# Minibinder mutations against a blue light sensor protein

The site on this blue light sensor protein from the Stenotrophomonas maltophilia group posed a mixed chemical problem: covering a largely hydrophobic sheet, hydrogen bonding to a strand edge, and accommodating nearby charges.

Target sequence: MPLHVLVYCSQAIPGLTFDQIDDLAKDAAAHNAIAGVTGVLLTDGKRSLQYLEGPEEGLALAYSRIINATSHLGVIELGRSEGGPRRFPYWSMRW

Starting binder sequence: QKKLTKKELKSILRKLLKFILRLFIKNGKKYKSVSFVIKFFLRFLKKAKKNEKFKLYFFFKKR

Backbone model:
Amino acid sequence: MPLHVLVYCSQAIPGLTFDQIDDLAKDAAAHNAIAGVTGVLLTDGKRSLQYLEGPEEGLALAYSRIINATSHLGVIELGRSEGGPRRFPYWSMRW
Amino acid sequence: QKKLTKKELKSILRKLLKFILRLFIKNGKKYKSVSFVIKFFLRFLKKAKKNEKFKLYFFFKKR
């Protein structure tokens, strides 16, 4: 199956703590695993960027959760891509 | 979440940035999206250099 890529950014709501972000990331990881979605989330507590890859349906589910989440605002899709190998199946994929 | 040294984090961020940029360029994404990603990663690199707080979470699938 061809993999799709989705990159987006967002801004955390005021007052969101890193402990809360940890919990949100764990919840996202659980849902992403079921959807076949892998990738990375980067955040400084105020702004976030996510790179996600997976099957088209899995990314659609992940994106729906992202745009409906109350923990952040201003979700902006930076880009999409189709094709290519899965790049984040394992943590050890360092360059 | 795995804890990383400052050096390891910088290396991962640089490699991830290069990877995302190559993917965007190869697939026709242009300067607006590329510029935003570069600026975002530069902010992260500055924070890592200054030992400021940030988080990086990986989403994995087991074989």
């Amino acid at each position: 199956m061809p993999l799709h890529v989705l990159v987006y950014c967002s801004q955390a709501i005021p007052g969101l703590t890193f402990d809360q972000i940890d919990d949100l990331a764990k919840d996202a990881a659980a849902h992403n695993a079921i959807a076949g979605v892998t990738g990375v989330l980067l955040t400084d507590g105020k702004r976030s960027l996510q790179y996600l890859e997976g099957p088209e349906e899995g990314l659609a589910l992940a994106y729906s959760r992202i745009i409906n989440a109350t923990s952040h605002l201003g979700v902006i899709e930076l880009g999409r891509s189709e094709g290519g190998p899965r790049r984040f199946p394992y943590w050890s994929m360092r360059w | 979440q795995k804890k990383l040294t400052k050096k390891e984090l910088k290396s991962i961020l640089r490699k991830l940035l290069k990877f995302i940029l190559r993917l965007f360029i190869k697939n026709g994404k242009k300067y607006k999206s590329v510029s935003f990603v570069i600026k975002f990663f530069l902010r992260f690199l500055k924070k890592a250099k200054k030992n400021e707080k940030f988080k990086l979470y990986f989403f994995f699938k087991k074989r």

The 63-residue binder laid two helices across the sheet and paired its own strand with the target's. All structures and binding outcomes here were predicted, and none was measured. Mutations always refer to the binder.

## K29H+F40N+K55A

With K29H+F40N+K55A in place, the binder was predicted to underperform the running best, then the starting sequence. No reliable pose emerged. F40 had lain against target L42 and L49, and K55 had formed a salt bridge with target D22. Polar asparagine and short alanine were plausibly poor substitutes.

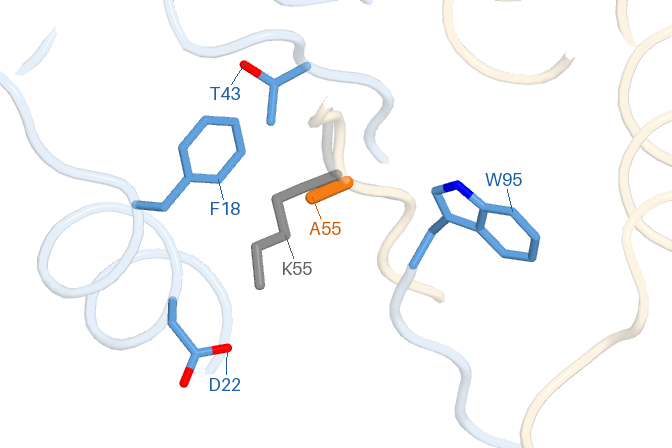
K55A beside target F18, D22 and T43, with the old side chain gray, the new one orange and target residues blue. The close-ups each come from a single predicted structure, whose polar contacts are dashed; the description keeps to bonds found in a majority of the models.

## K61L+R63Q

Applied to the running best, K61L+R63Q favored predicted binding and was carried forward. K61 had only grazed target T38 and P89, whereas leucine settled against target G36, T38 and R86. Position 63 made no lasting contact either way, so the added nonpolar packing was the likelier explanation.

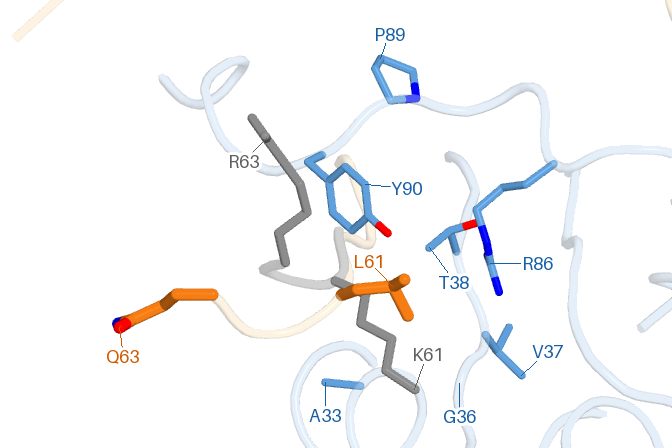
K61L+R63Q with target G36, T38, R86 and P89.

## F19Y+K53E+F58V

The F19Y+K53E+F58V variant bound about as well as the running best in the prediction and was not kept. Y19 retained target Y51 and R87 and added F88, while E53 stayed against target F18. The smaller V58 gave up target V40, F88 and W95. Gains and losses may have cancelled.

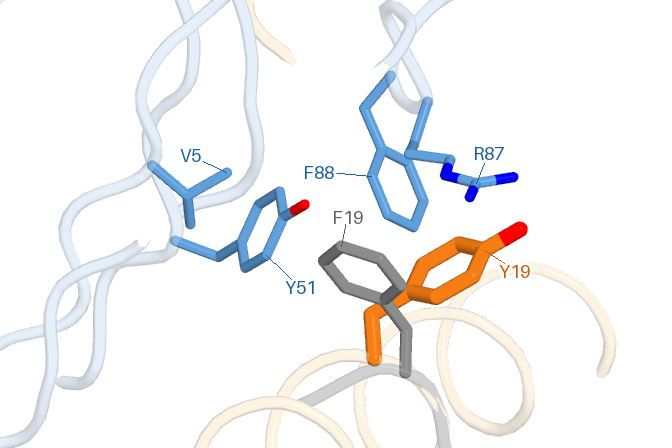
F19Y with target V5, Y51, R87 and F88.

## K3I+I20K+K53I

When the binder took on K3I+I20K+K53I, its predicted engagement was severely impaired, and its placement became uncertain. K3 had lacked a steady partner, and K53 had touched target F18. I20 had rested on target Y51, so putting a charge into that hydrophobic face was the main suspect.

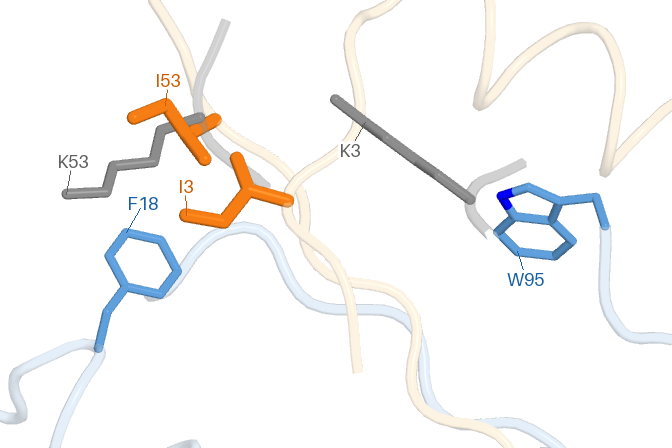
K53I and K3I with target F18 and W95.

## L23H+F59V+F60I

For L23H+F59V+F60I, predicted binding was weakened relative to the running best, with no dependable pose. L23 had touched target V5 and S81, and F60 target P89. F59 had filled a pocket lined by target A28, A29, L41 and L52, which valine was probably too short to span.

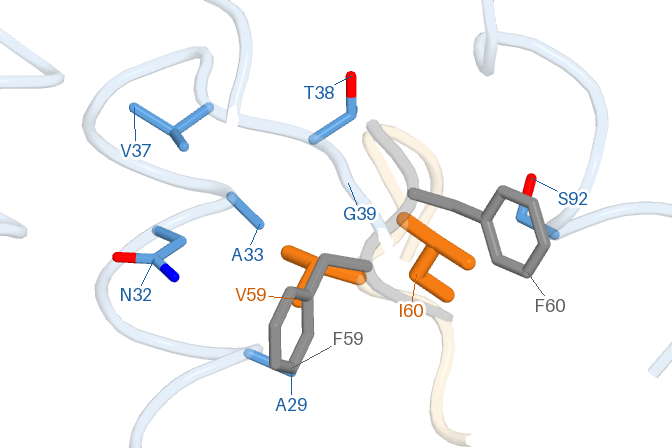
F59V and F60I with target A29, N32, T38 and G39.

## L23V+K47N+F59A

With L23V+K47N+F59A in place, the modelled binder fell behind the running best. It could not be placed reliably. Alanine removed the ring that had filled the pocket, neutral N47 could not keep the salt bridge to target D44, and valine shortened position 23. Any of these could have contributed.

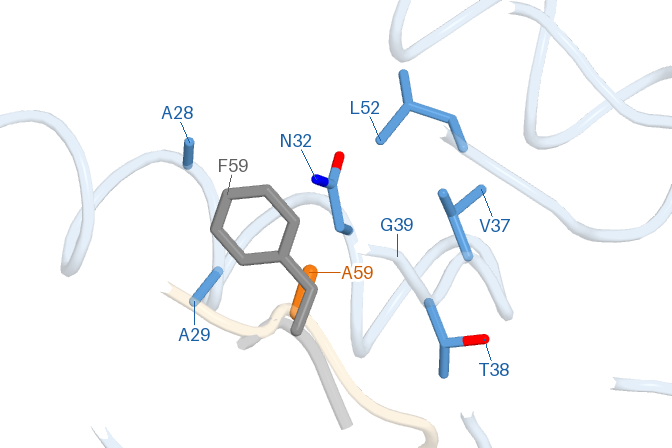
F59A with target A28, A29, G39 and L52.

## F40I+F41Y+L61M

Applied to the running best, F40I+F41Y+L61M disfavored computed binding and left the pose unresolved. F40 and F41 had both met target L49, and L61 had lain by target T38. A beta-branched residue in the helix or a hydroxyl near target leucines may have fitted poorly.

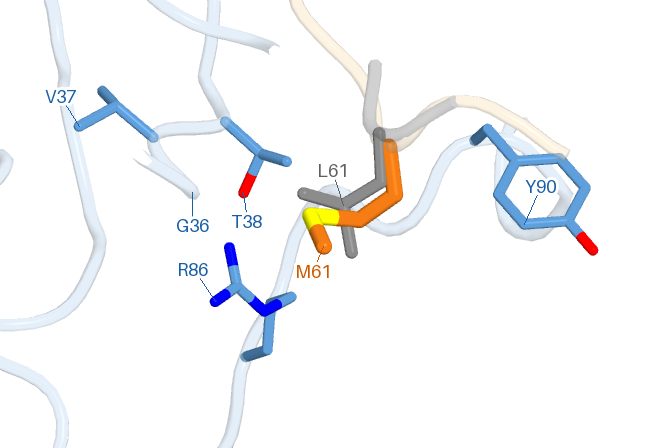
L61M with target G36, T38 and R86.

## F36W+F41Q+K47R

The F36W+F41Q+K47R variant probably bound worse, according to the model. W36 kept target C9 and L78, and R47 kept the salt bridge to target D44 while adding a hydrogen bond to its backbone. Polar Q41, however, lost target L42 and L49, suggesting that this position needed a hydrophobic side chain.

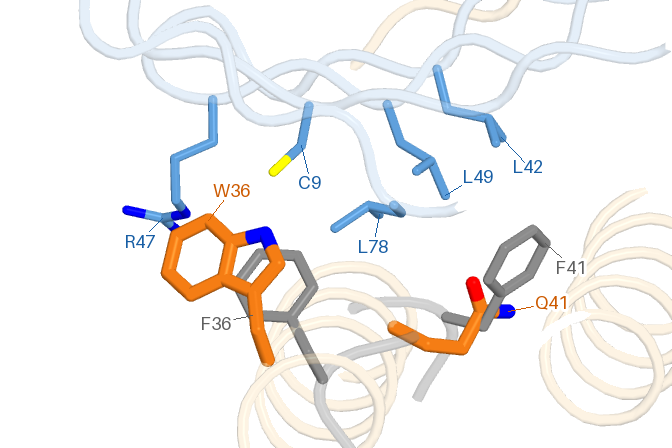
F36W and F41Q with target C9, L42, L49 and L78.

## L4Y+K53E+F59Y

Once the binder took on L4Y+K53E+F59Y, its predicted engagement was enhanced, making this the running best. Y59 preserved the ring's pocket contacts and added a hydrogen bond to target Q50. E53 still touched target F18, while Y4 lost target W95 and binder K55 lost its salt bridge. The new hydrogen bond may have helped, but it was not tested alone.

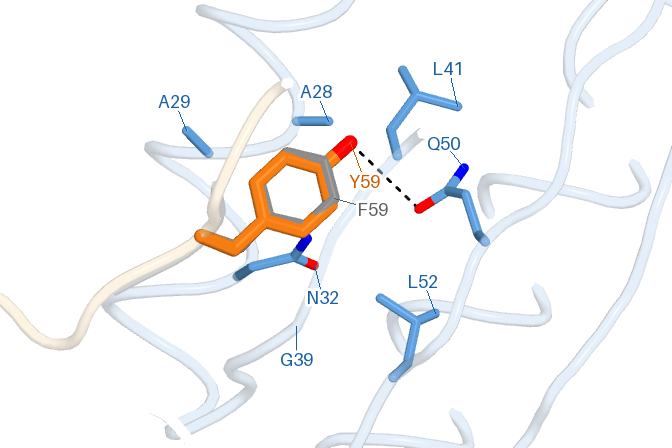
F59Y with target A28, A29, L41, Q50 and L52.

## N27I+S33M+F40L

The predicted call for N27I+S33M+F40L was improved binding, and the mutations were kept. Position 27 shifted from target S81 to G79. M33 stayed against target L78, whose backbone now bonded to binder K29 instead of S33. L40 retained target R47 and L49 but released L42, which binder L16 picked up. More nonpolar surface near target L78 and G79 plausibly helped.

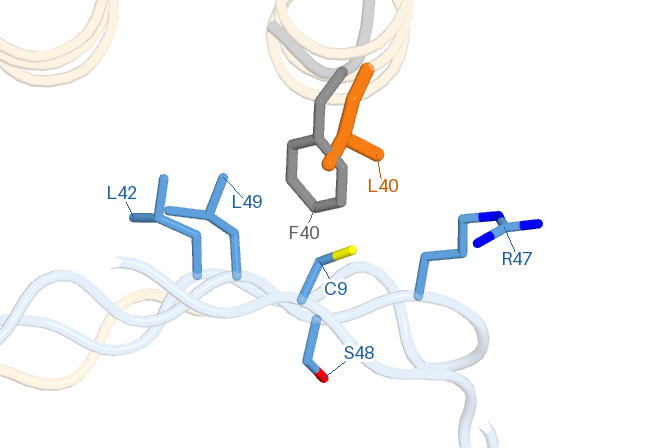
F40L with target L42, R47, S48 and L49.

## L13Y+L16E+L61H

With L13Y+L16E+L61H in place, the binder was predicted to fall far short of the running best, and no credible pose remained. L13 had contacted target L42, and L16 target V40, L42 and Y51. Burying a carboxylate there would likely be costly, although the bulkier Y13 and more polar H61 may have shared the blame.

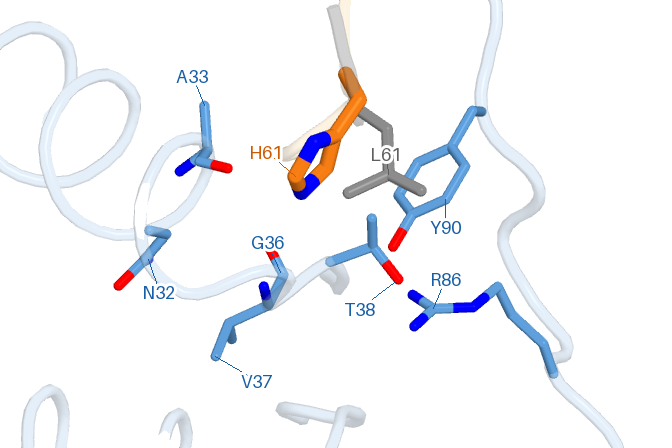
L61H with target G36, T38 and R86.

## F19W+K47D+K55R

Applied to the running best, F19W+K47D+K55R strongly disfavored predicted binding. D47 replaced the salt bridge to target D44 with a close pair of negative charges, a likely source of repulsion. W19 lost target Y51 and W91 while gaining F88. R55 kept target F18 and the backbone bond to target T43.

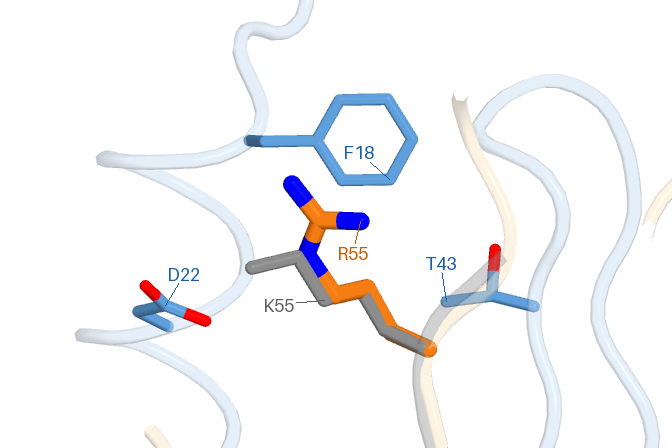
K55R with target F18, D22 and T43.

## F24M+F54V+Y59F

The F24M+F54V+Y59F variant was predicted to bind better and became the running best. M24 kept target L78, V54 largely withdrew from target L42 and T43, and binder M33 gained target I76. F59 filled the same pocket as Y59, whose hydrogen bond to target Q50 had already lapsed, so the hydroxyl seemed dispensable. The contacts did not clearly explain the gain.

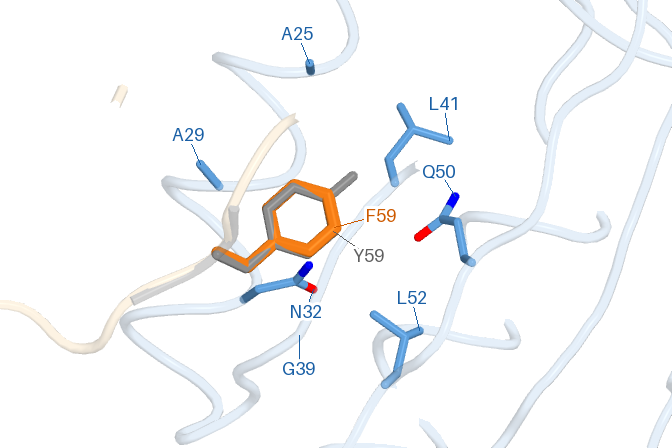
Y59F with target A29, L41, Q50 and L52.

## F58Y+F59L+L61I

When the binder took on F58Y+F59L+L61I, its computed engagement was impaired. Y58 kept target V40 and F88. L59 held its backbone bond to target G39 but lost A28, A29, T38 and L52, while I61 moved to target A29, A30 and A33. Binder K55 also lost its since-restored salt bridge. Leucine apparently filled the pocket less well than a ring.

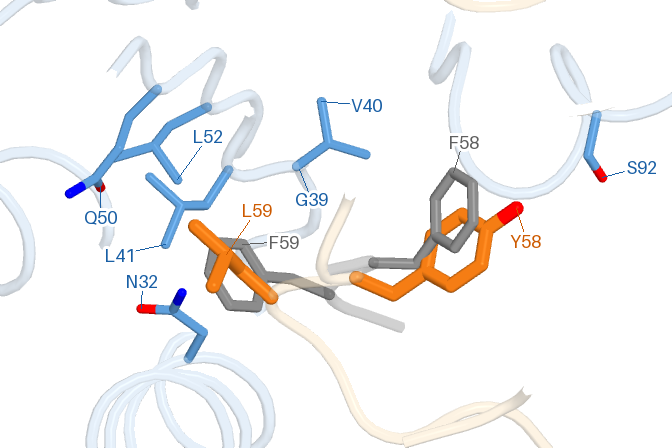
F59L and F58Y with target G39, V40, L41 and L52.

## S11E+L23V+K55R

For S11E+L23V+K55R, the predicted call was weakened binding. E11 merely brushed target W95, and R55 reproduced the lysine's contacts. V23 exchanged target G79 and R80 for V5, Y51 and R87, while binder I20 lost target V7 and L49. This suggested that the first helix had shifted unfavorably.

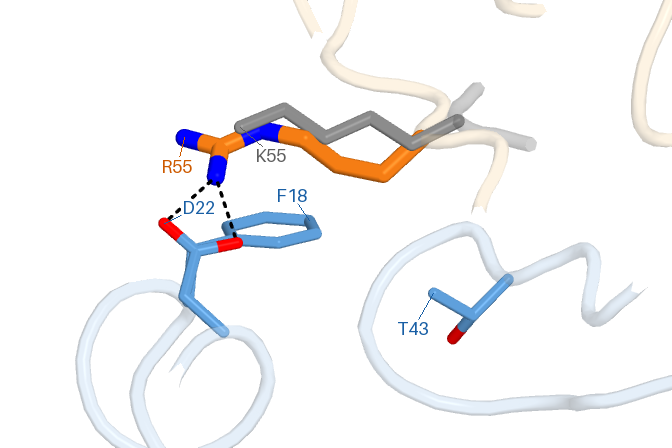
K55R with target F18, D22 and T43.

## Q1M+L23V

With Q1M+L23V in place, the binder was expected to underperform the running best. Position 1 had no steady contact before or after. V23 again left target G79 and R80, and binder I20 again lost target V7 and L49. The repeated pattern pointed to valine, shorter and less suited to a helix than leucine, as the likely cause.

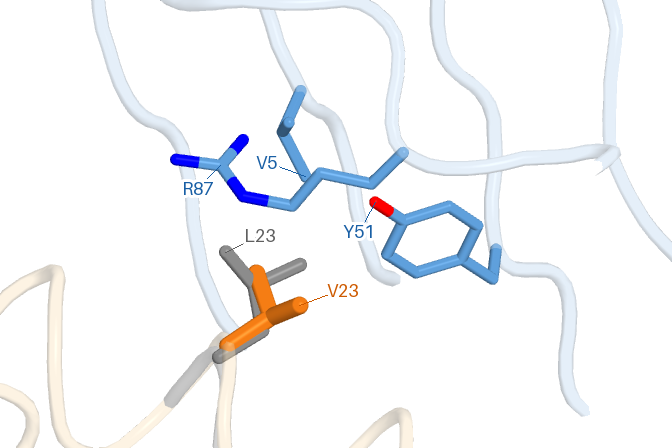
L23V with target V5, Y51 and R87, the old binder overlaid on the new pose.

## The resulting binder

The best design was the one produced by F24M+F54V+Y59F. Relative to the start, it carried L4Y+F24M+N27I+S33M+F40L+K53E+F54V+K61L+R63Q. It was predicted to bind far better than the starting binder, with a confidently modelled interface.

Final sequence: QKKYTKKELKSILRKLLKFILRLMIKIGKKYKMVSFVIKLFLRFLKKAKKNEEVKLYFFFLKQ

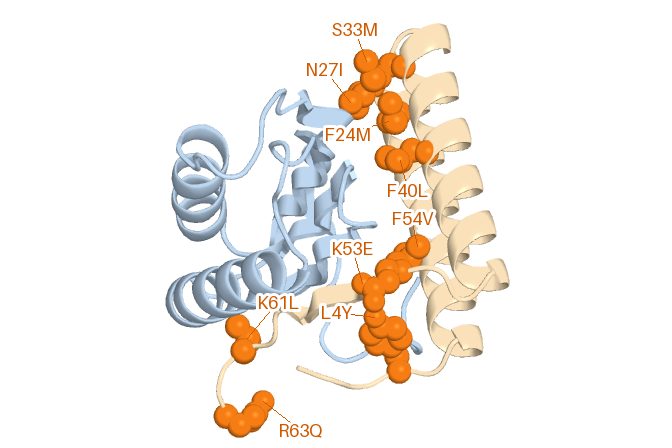
The final complex, with the target pale blue, the binder pale orange and side chains that differ from the start as orange spheres.

## What the target wanted from a binder

The predictions favored a binder strand whose K55, Y57 and F59 paired with the backbone of target T43, L41 and G39. Position 59 did best with an aromatic ring, phenylalanine or tyrosine, in the pocket by target A28, A29 and L52. Leucine suited binder position 61, beside target T38.

Across the sheet, they favored hydrophobic binder residues: L13, L16, I20 and F41 over target V40, L42, L49 and Y51, L23 by target G79, and M24 and M33 by target L78. Binder position 40 accepted phenylalanine or leucine. At the rim, binder K47 and K55 complemented target D44 and D22.

Designs fared worse in the predictions with a charge at binder position 16 or 20, an acid at 47, added polarity at 41, valine at 23 or a non-aromatic residue at 59. Because mutations always came in groups, these preferences remained inferences.